# A Nanobody Against a Bradyrhizobium PAS Domain: Substitutions at the Interface

The target is a PAS domain-containing protein from Bradyrhizobium; the sequence shown may be one domain of it.

Target sequence: MVETPMTAIVRVDRNGAISHWNAAAEQLFGFTSLEAIGSALELIIPPPSHACHRDGFARYVESGISTLPETVVAVGRHKNGQPVRFQISTRAVLDELGAIAGVEGLMRAD

Starting nanobody, numbered sequentially along the chain shown: QVQLQESGGGLVQAGGSLRLSCAASGTTLRDIPMGWYRQAPGKQREWVAGILSPSFIDYADFVKGRFTISRDNAKNTVFLQMNSLKPEDTAVYYCNRMLVFGFDPPLPWGKGTQVTVSS

The structures and the effects on binding described here are all computed; none has been measured in an experiment.

## p.Asp58Glu

Now, when it comes to p.Asp58Glu in CDR2, binding to the target is predicted to get worse. In the working design, here still the starting nanobody, Asp58 makes only light contact with the target's Arg85, on a strand. Glu58 keeps the negative charge, yet the model finds no reliable placement for the candidate. Since charge is unchanged, the extra length of the side chain is the likelier problem. Asp58 stays.

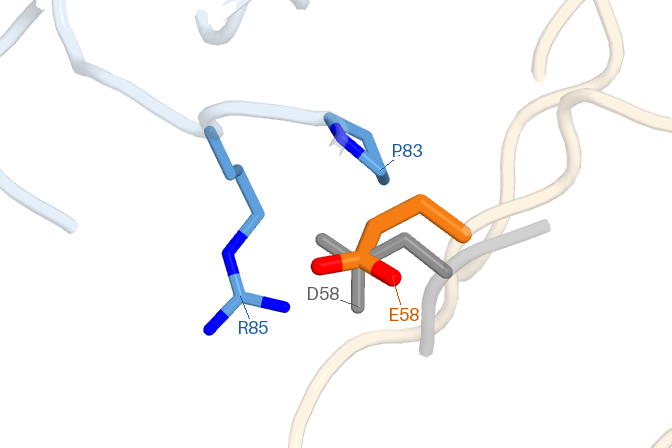
Close-up of p.Asp58Glu near the target's Pro83 and Arg85, with the old side chain in gray, the new one in orange and target residues in blue. Only one of the repeated predictions is pictured each time, with dashes for its possible hydrogen bonds; the discussion ignores those that don't recur across predictions.

## p.Phe101Glu

The binder bearing p.Phe101Glu is predicted to stick to the target far worse than the working design. Phe101, in CDR3, sits among the target's Leu41, Ile44, Phe86, Ile88 and Met107, a strongly hydrophobic setting. With Glu101, the model no longer settles on a trustworthy pose. A charged side chain would probably pay a heavy price for leaving water to enter such greasy surroundings. Phe101 is retained.

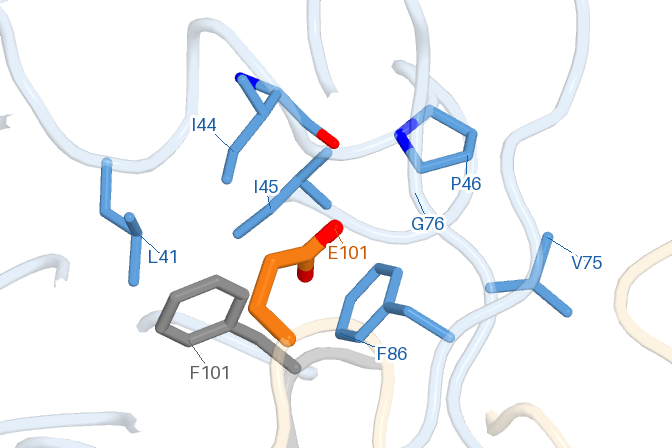
Close-up of p.Phe101Glu, with the target's Leu41, Ile44, Ile45, Pro46, Val75, Gly76 and Phe86.

## p.Asp31Thr

In the p.Asp31Thr variant, the interaction with the target is predicted to be weakened. Asp31, in CDR1, lies at the edge of the modelled interface, brushing Pro48 and Ser49 on a target helix. Thr31 replaces the acid with a small, uncharged, polar side chain, and the resulting complex cannot be placed with confidence. So slight an original contact does not explain the loss. The working design keeps Asp31.

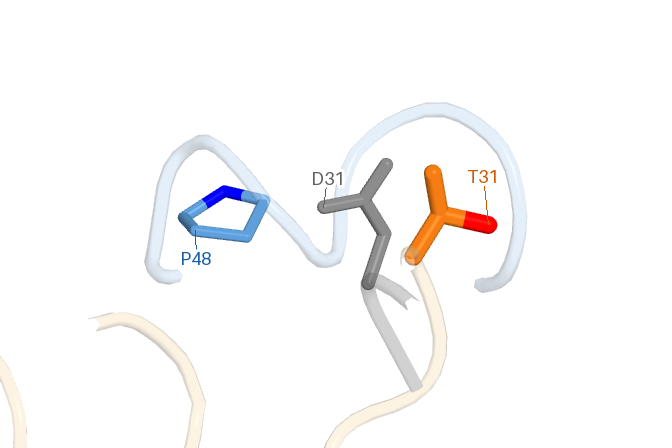
Close-up of p.Asp31Thr beside the target's Pro48.

## p.Asp104Ala

Now, when it comes to p.Asp104Ala in CDR3, binding is expected to get worse. Asp104 rests against the target's helical Cys52 in the working design. Alanine removes the carboxylate and most of the side chain, and the model offers no dependable pose in its place. The loss of side-chain size, charge or both may matter; this substitution cannot separate them. Asp104 remains.

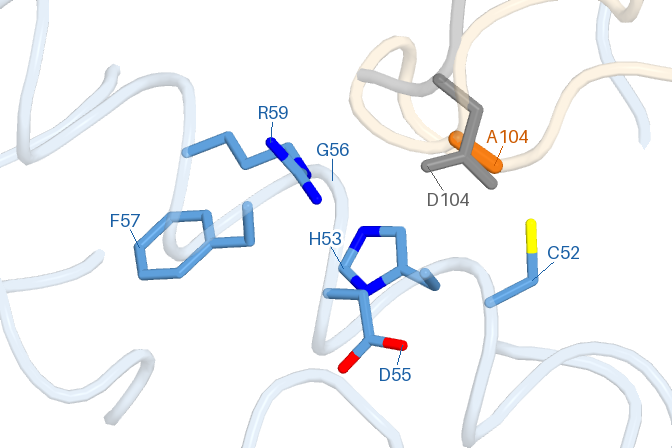
Close-up of p.Asp104Ala, with the target's Cys52, His53, Asp55, Gly56, Phe57 and Arg59.

## p.Asp58Gln

The binder bearing p.Asp58Gln is modelled as sticking to the target worse than the working design. This returns to the CDR2 position that lies lightly against the target's Arg85. Gln58 is longer than aspartate and carries no charge, and again the predicted pose is unreliable. Glutamate, which kept the charge, also failed to match aspartate in the predictions, so greater length is the feature the two replacements share. Asp58 is kept.

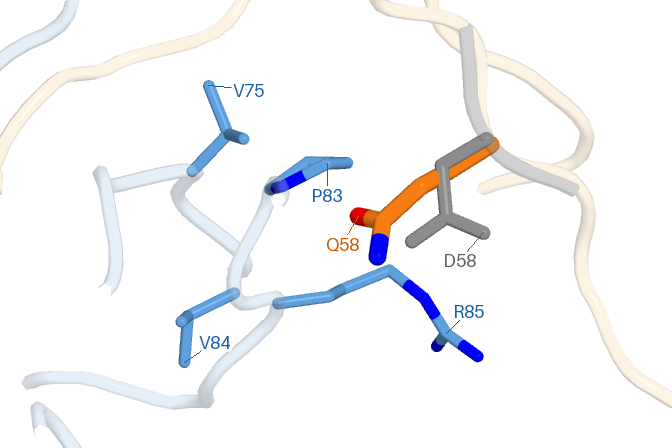
Close-up of p.Asp58Gln, with the target's Pro83 and Arg85 drawn alongside Val75 and Val84.

## p.Asp31Tyr

In the p.Asp31Tyr variant, the interaction with the target is predicted to be preserved, about level with the working design. Where Asp31 only grazes Pro48 and Ser49, Tyr31 lies firmly against Pro48, and the residue's backbone hydrogen-bonds to Ser49. Nearby, the binder's Pro33 also gains contact with the target's Val75. The aromatic ring plausibly offers more surface to Pro48, but these added contacts bring no clear predicted gain. Asp31 is carried on.

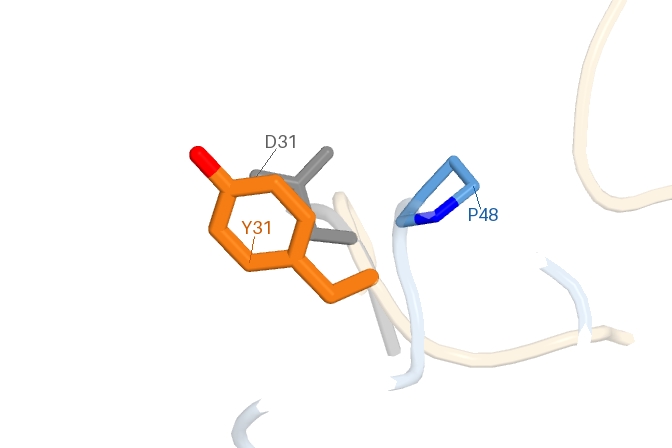
Close-up of p.Asp31Tyr beside the target's Pro48.

## p.Phe56Trp

Now, when it comes to p.Phe56Trp in CDR2, predicted binding stays about where it was. Phe56 sits against the target's Pro46, Val75 and Pro83. Trp56 holds on to Val75 and Pro83 but gives up Pro46. Both side chains are large and aromatic, which probably lets either one cover this mostly nonpolar patch. The working design retains Phe56.

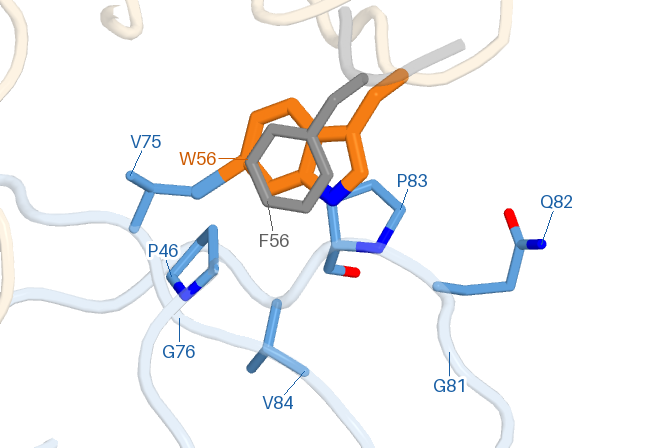
Close-up of p.Phe56Trp, with the target's Pro46, Val75 and Pro83 among Gly76, Gly81, Gln82 and Val84.

## p.Gly102Pro

The binder bearing p.Gly102Pro is predicted to stick to the target better than the working design. Gly102, in CDR3, only skims Leu68, Ala74 and Ile88; Pro102 skims Leu68 and Thr90. Elsewhere, Phe101 loses its contacts with Ile44 and Met107, and Phe103 its contact with His53. The listed contacts therefore do not account for the gain, though proline does give this position a nonpolar side chain that glycine lacks. Pro102 joins the working design.

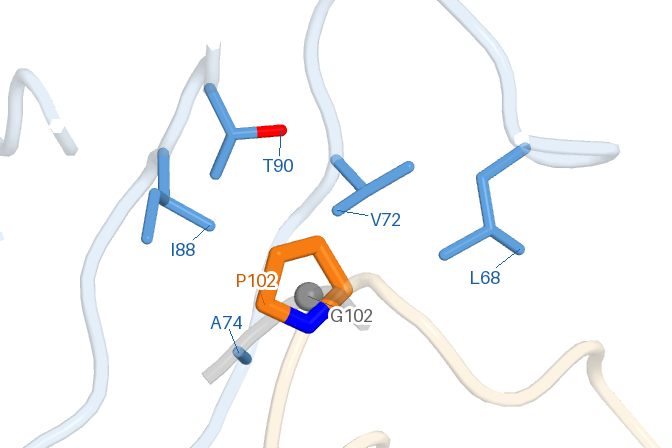
Close-up of p.Gly102Pro, with the target's Leu68, Val72, Ala74, Ile88 and Thr90.

## p.Asp31Gly

In the p.Asp31Gly variant, the interaction with the target is predicted to be preserved, close to that of the working design. Asp31 now rests against Pro48. Gly31 has no side chain to do so, but its backbone hydrogen-bonds to the target's Ser49. That polar contact may offset the lost packing. Asp31 still stands.

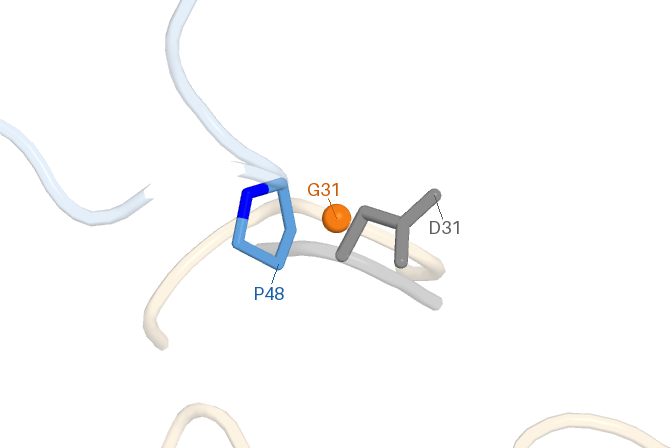
Close-up of p.Asp31Gly beside the target's Pro48.

## p.Leu52Arg

Now, when it comes to p.Leu52Arg in CDR2, binding is predicted to get far worse. Leu52 lies against the target's Pro48, a nonpolar partner for a nonpolar side chain. Arg52 is longer and positively charged, and the model cannot place the complex with confidence. The target's Arg85 is also in this neighborhood, so mismatch with the nonpolar surface and repulsion between like charges are both plausible. Leu52 is retained.

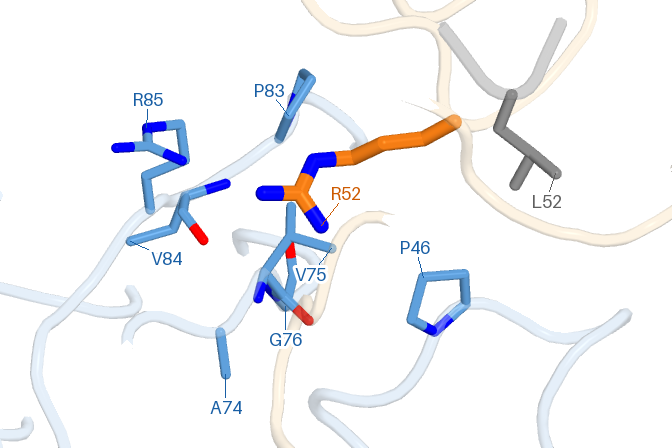
Close-up of p.Leu52Arg, with the variant laid onto the earlier design's pose, near the target's Pro46, Ala74, Val75, Gly76, Pro83, Val84 and Arg85.

## p.Asp31Asn

The binder bearing p.Asp31Asn is predicted to stick to the target about as well as the working design. Asn31 has nearly the size and shape of Asp31 but no charge, and it keeps the same contact with the target's Pro48. This suggests that the negative charge contributes little here. The CDR1 position continues as aspartate.

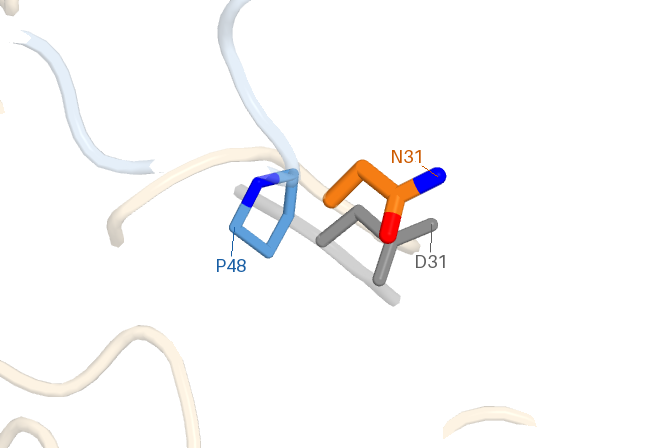
Close-up of p.Asp31Asn beside the target's Pro48.

## p.Phe103Tyr

In the p.Phe103Tyr variant, the interaction with the target is modelled as preserved, with little separating it from the working design. Phe103, in CDR3, sits against Gly56, Phe57 and Tyr60 on a target helix, and Tyr103 touches the same three residues. The shared aromatic ring probably maintains the contact, while the added hydroxyl brings no evident benefit. Phe103 is kept.

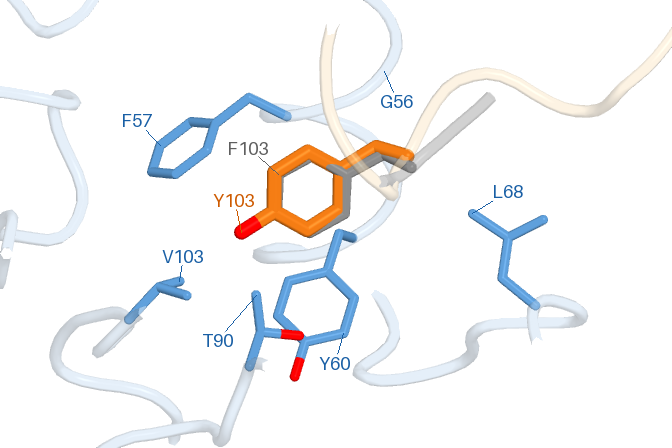
Close-up of p.Phe103Tyr, with the target's Gly56, Phe57 and Tyr60 near Leu68, Thr90 and Val103.

## p.Met98Glu

Now, when it comes to p.Met98Glu in CDR3, predicted binding gets better. Met98 packs against the target's Val75. Glu98 exchanges that nonpolar contact for a salt bridge with Arg85. Pairing opposite charges is a likely source of the gain, since methionine could offer Arg85 no such partner. Glu98 enters the working design beside Pro102.

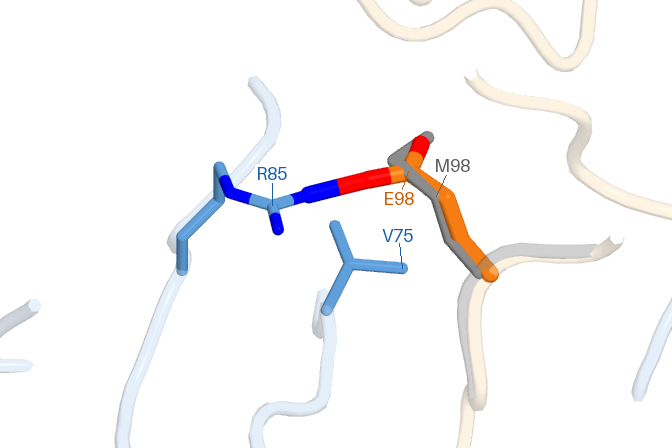
Close-up of p.Met98Glu, with the target's Val75 and Arg85.

## p.Pro102Ile

The binder bearing p.Pro102Ile is predicted to stick to the target about as well as the working design. Ile102 touches Ile88 and Thr90, just as Pro102 does. Elsewhere, the binder's Asp104 loses a salt bridge with the target's Arg59, without a clear predicted penalty. Both residues at position 102 are nonpolar, which may be why they are interchangeable here. Pro102 remains.

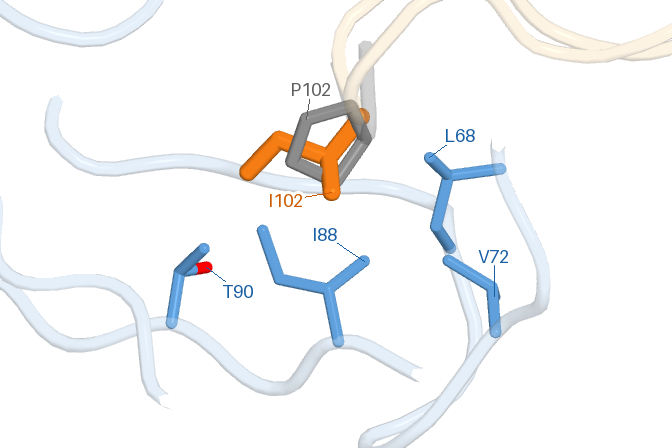
Close-up of p.Pro102Ile, with the target's Leu68, Val72, Ile88 and Thr90.

## p.Phe101Leu

In the p.Phe101Leu variant, the interaction with the target is predicted to be preserved, roughly matching the working design. Phe101 now contacts His53, while Leu101 reaches Leu41, Ile45 and Phe86 as well as His53. The longer contact list yields no clear predicted advantage. Leucine is smaller and not aromatic, so hydrophobic character seems to matter more here than a ring. Phe101 stays.

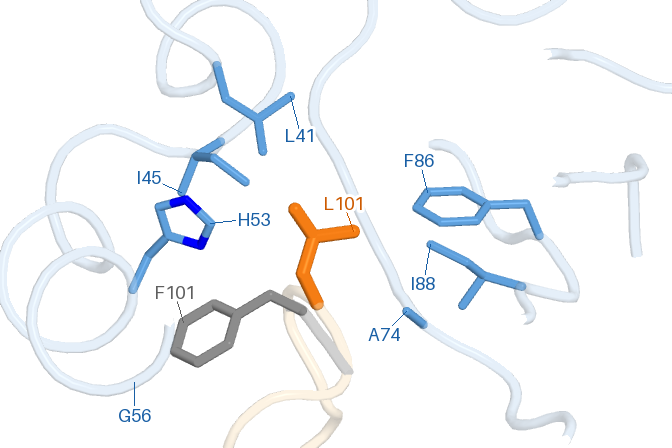
Close-up of p.Phe101Leu, with the target's Leu41, Ile45, His53 and Phe86 near Gly56, Ala74 and Ile88.

## p.Pro33Ile

Now, when it comes to p.Pro33Ile in CDR1, binding is predicted to get better. Pro33 has only slight contact with the target's Ser49 and Val75; Ile33 settles against Val75. Asp104 loses its salt bridge with Arg59 in this model too, yet the overall prediction improves. The larger aliphatic side chain probably makes fuller use of the nonpolar valine. Ile33 is carried forward with Pro102 and Glu98.

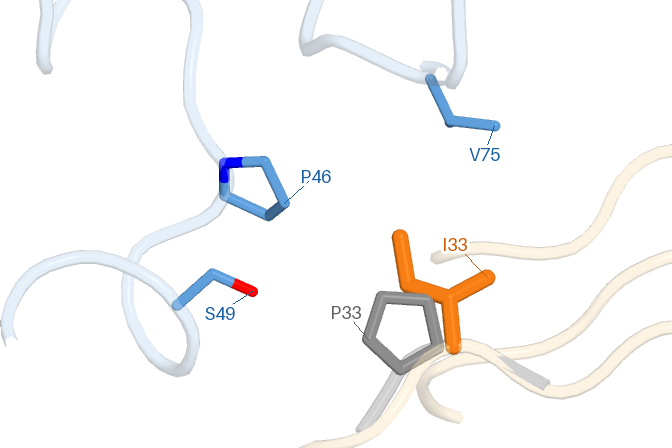
Close-up of p.Pro33Ile, with the target's Pro46, Ser49 and Val75.

## p.Pro102Leu

The binder bearing p.Pro102Leu is expected to stick to the target about as well as the working design. Pro102 lies against Thr90, and Leu102 does the same. The swap exchanges one nonpolar side chain for another, consistent with a position that accepts several such shapes. The working design keeps Pro102.

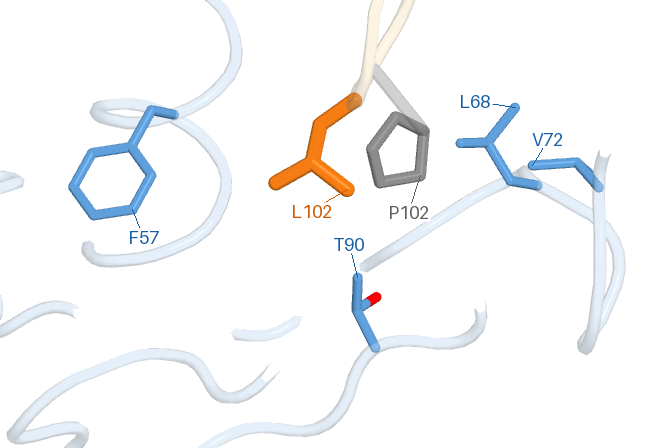
Close-up of p.Pro102Leu, with the target's Phe57, Leu68, Val72 and Thr90.

## p.Leu99Ile

In the p.Leu99Ile variant, the interaction with the target is predicted to be preserved, near the level of the working design. Leu99, in CDR3, packs against Leu68, Val72 and Ala74, while its backbone hydrogen-bonds with the backbone of Val75. Ile99 reproduces all of these contacts. The two side chains are similar in size and equally nonpolar, which probably explains the tolerance. Leu99 is retained.

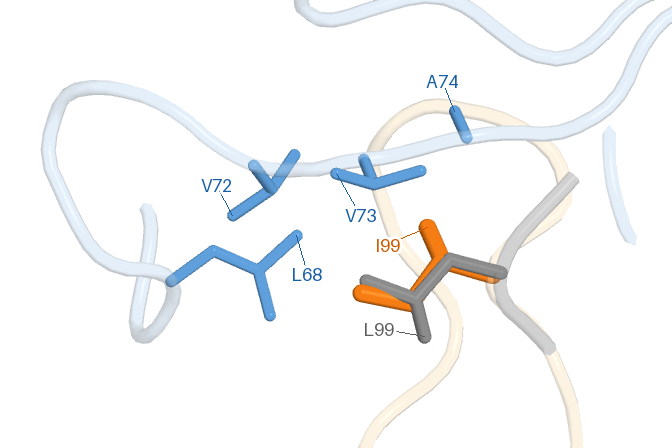
Close-up of p.Leu99Ile, with the target's Leu68, Val72, Val73 and Ala74.

## p.Val100Tyr

Now, when it comes to p.Val100Tyr in CDR3, binding is predicted to get worse. Val100 sits against the target's Ile45 and Ser49. Tyr100 keeps both contacts and adds His53, so the contact list alone does not explain the decline. The much larger side chain may be harder to accommodate here. Val100 remains in the working design.

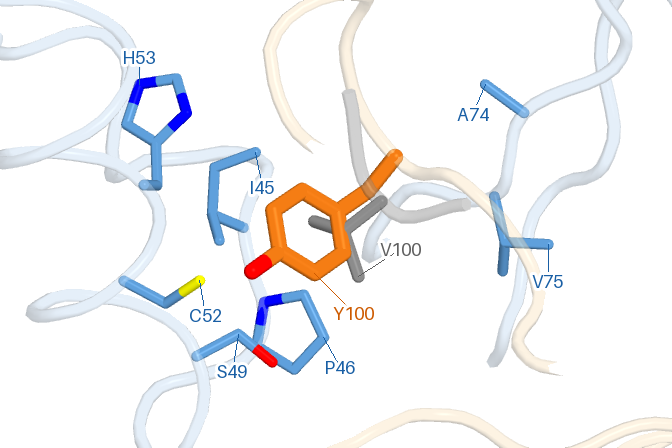
Close-up of p.Val100Tyr, with the target's Ile45, Ser49 and His53 near Pro46, Cys52, Ala74 and Val75.

## The final design

The best design overall carries p.Gly102Pro, p.Met98Glu and p.Pro33Ile, and its predicted binding is far better than that of the starting nanobody.

Final nanobody sequence: QVQLQESGGGLVQAGGSLRLSCAASGTTLRDIIMGWYRQAPGKQREWVAGILSPSFIDYADFVKGRFTISRDNAKNTVFLQMNSLKPEDTAVYYCNRELVFPFDPPLPWGKGTQVTVSS

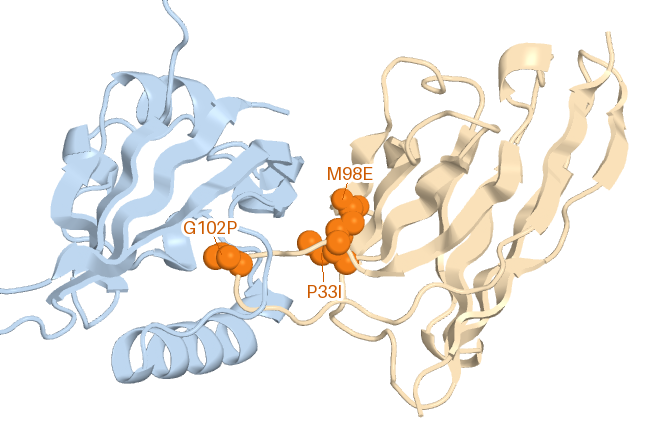
The whole final complex, with the target in pale blue, the binder in pale orange and the side chains that differ from the start as orange spheres.

## What this target wants from a binder

The predictions favor a largely hydrophobic binding surface with one well-placed negative charge. In CDR3, position 99 suits leucine or isoleucine against Leu68, Val72 and Ala74 of the target. Position 101 accepts phenylalanine or leucine, but glutamate is strongly disfavored. Position 103 works with phenylalanine or tyrosine against Gly56, Phe57 and Tyr60. At position 102, proline is favored over glycine, and isoleucine and leucine do about as well as proline. Valine is preferred to tyrosine at position 100, perhaps because space is limited.

The charge belongs at position 98, where glutamate can pair with the target's Arg85; in the final model it also touches Val75. Aspartate is favored over alanine at position 104, but the reason is unsettled, because its salt bridge with Arg59 can vanish without a predicted cost.

In CDR2, leucine at position 52 suits Pro46 and Pro48, and arginine there should be avoided. Position 56 takes either phenylalanine or tryptophan. At position 58, aspartate is preferred to the longer glutamate and glutamine. In CDR1, isoleucine at position 33 makes good use of Val75. Position 31 is more forgiving: aspartate, asparagine, glycine and tyrosine give similar predictions, though threonine fares worse for reasons the contacts do not reveal.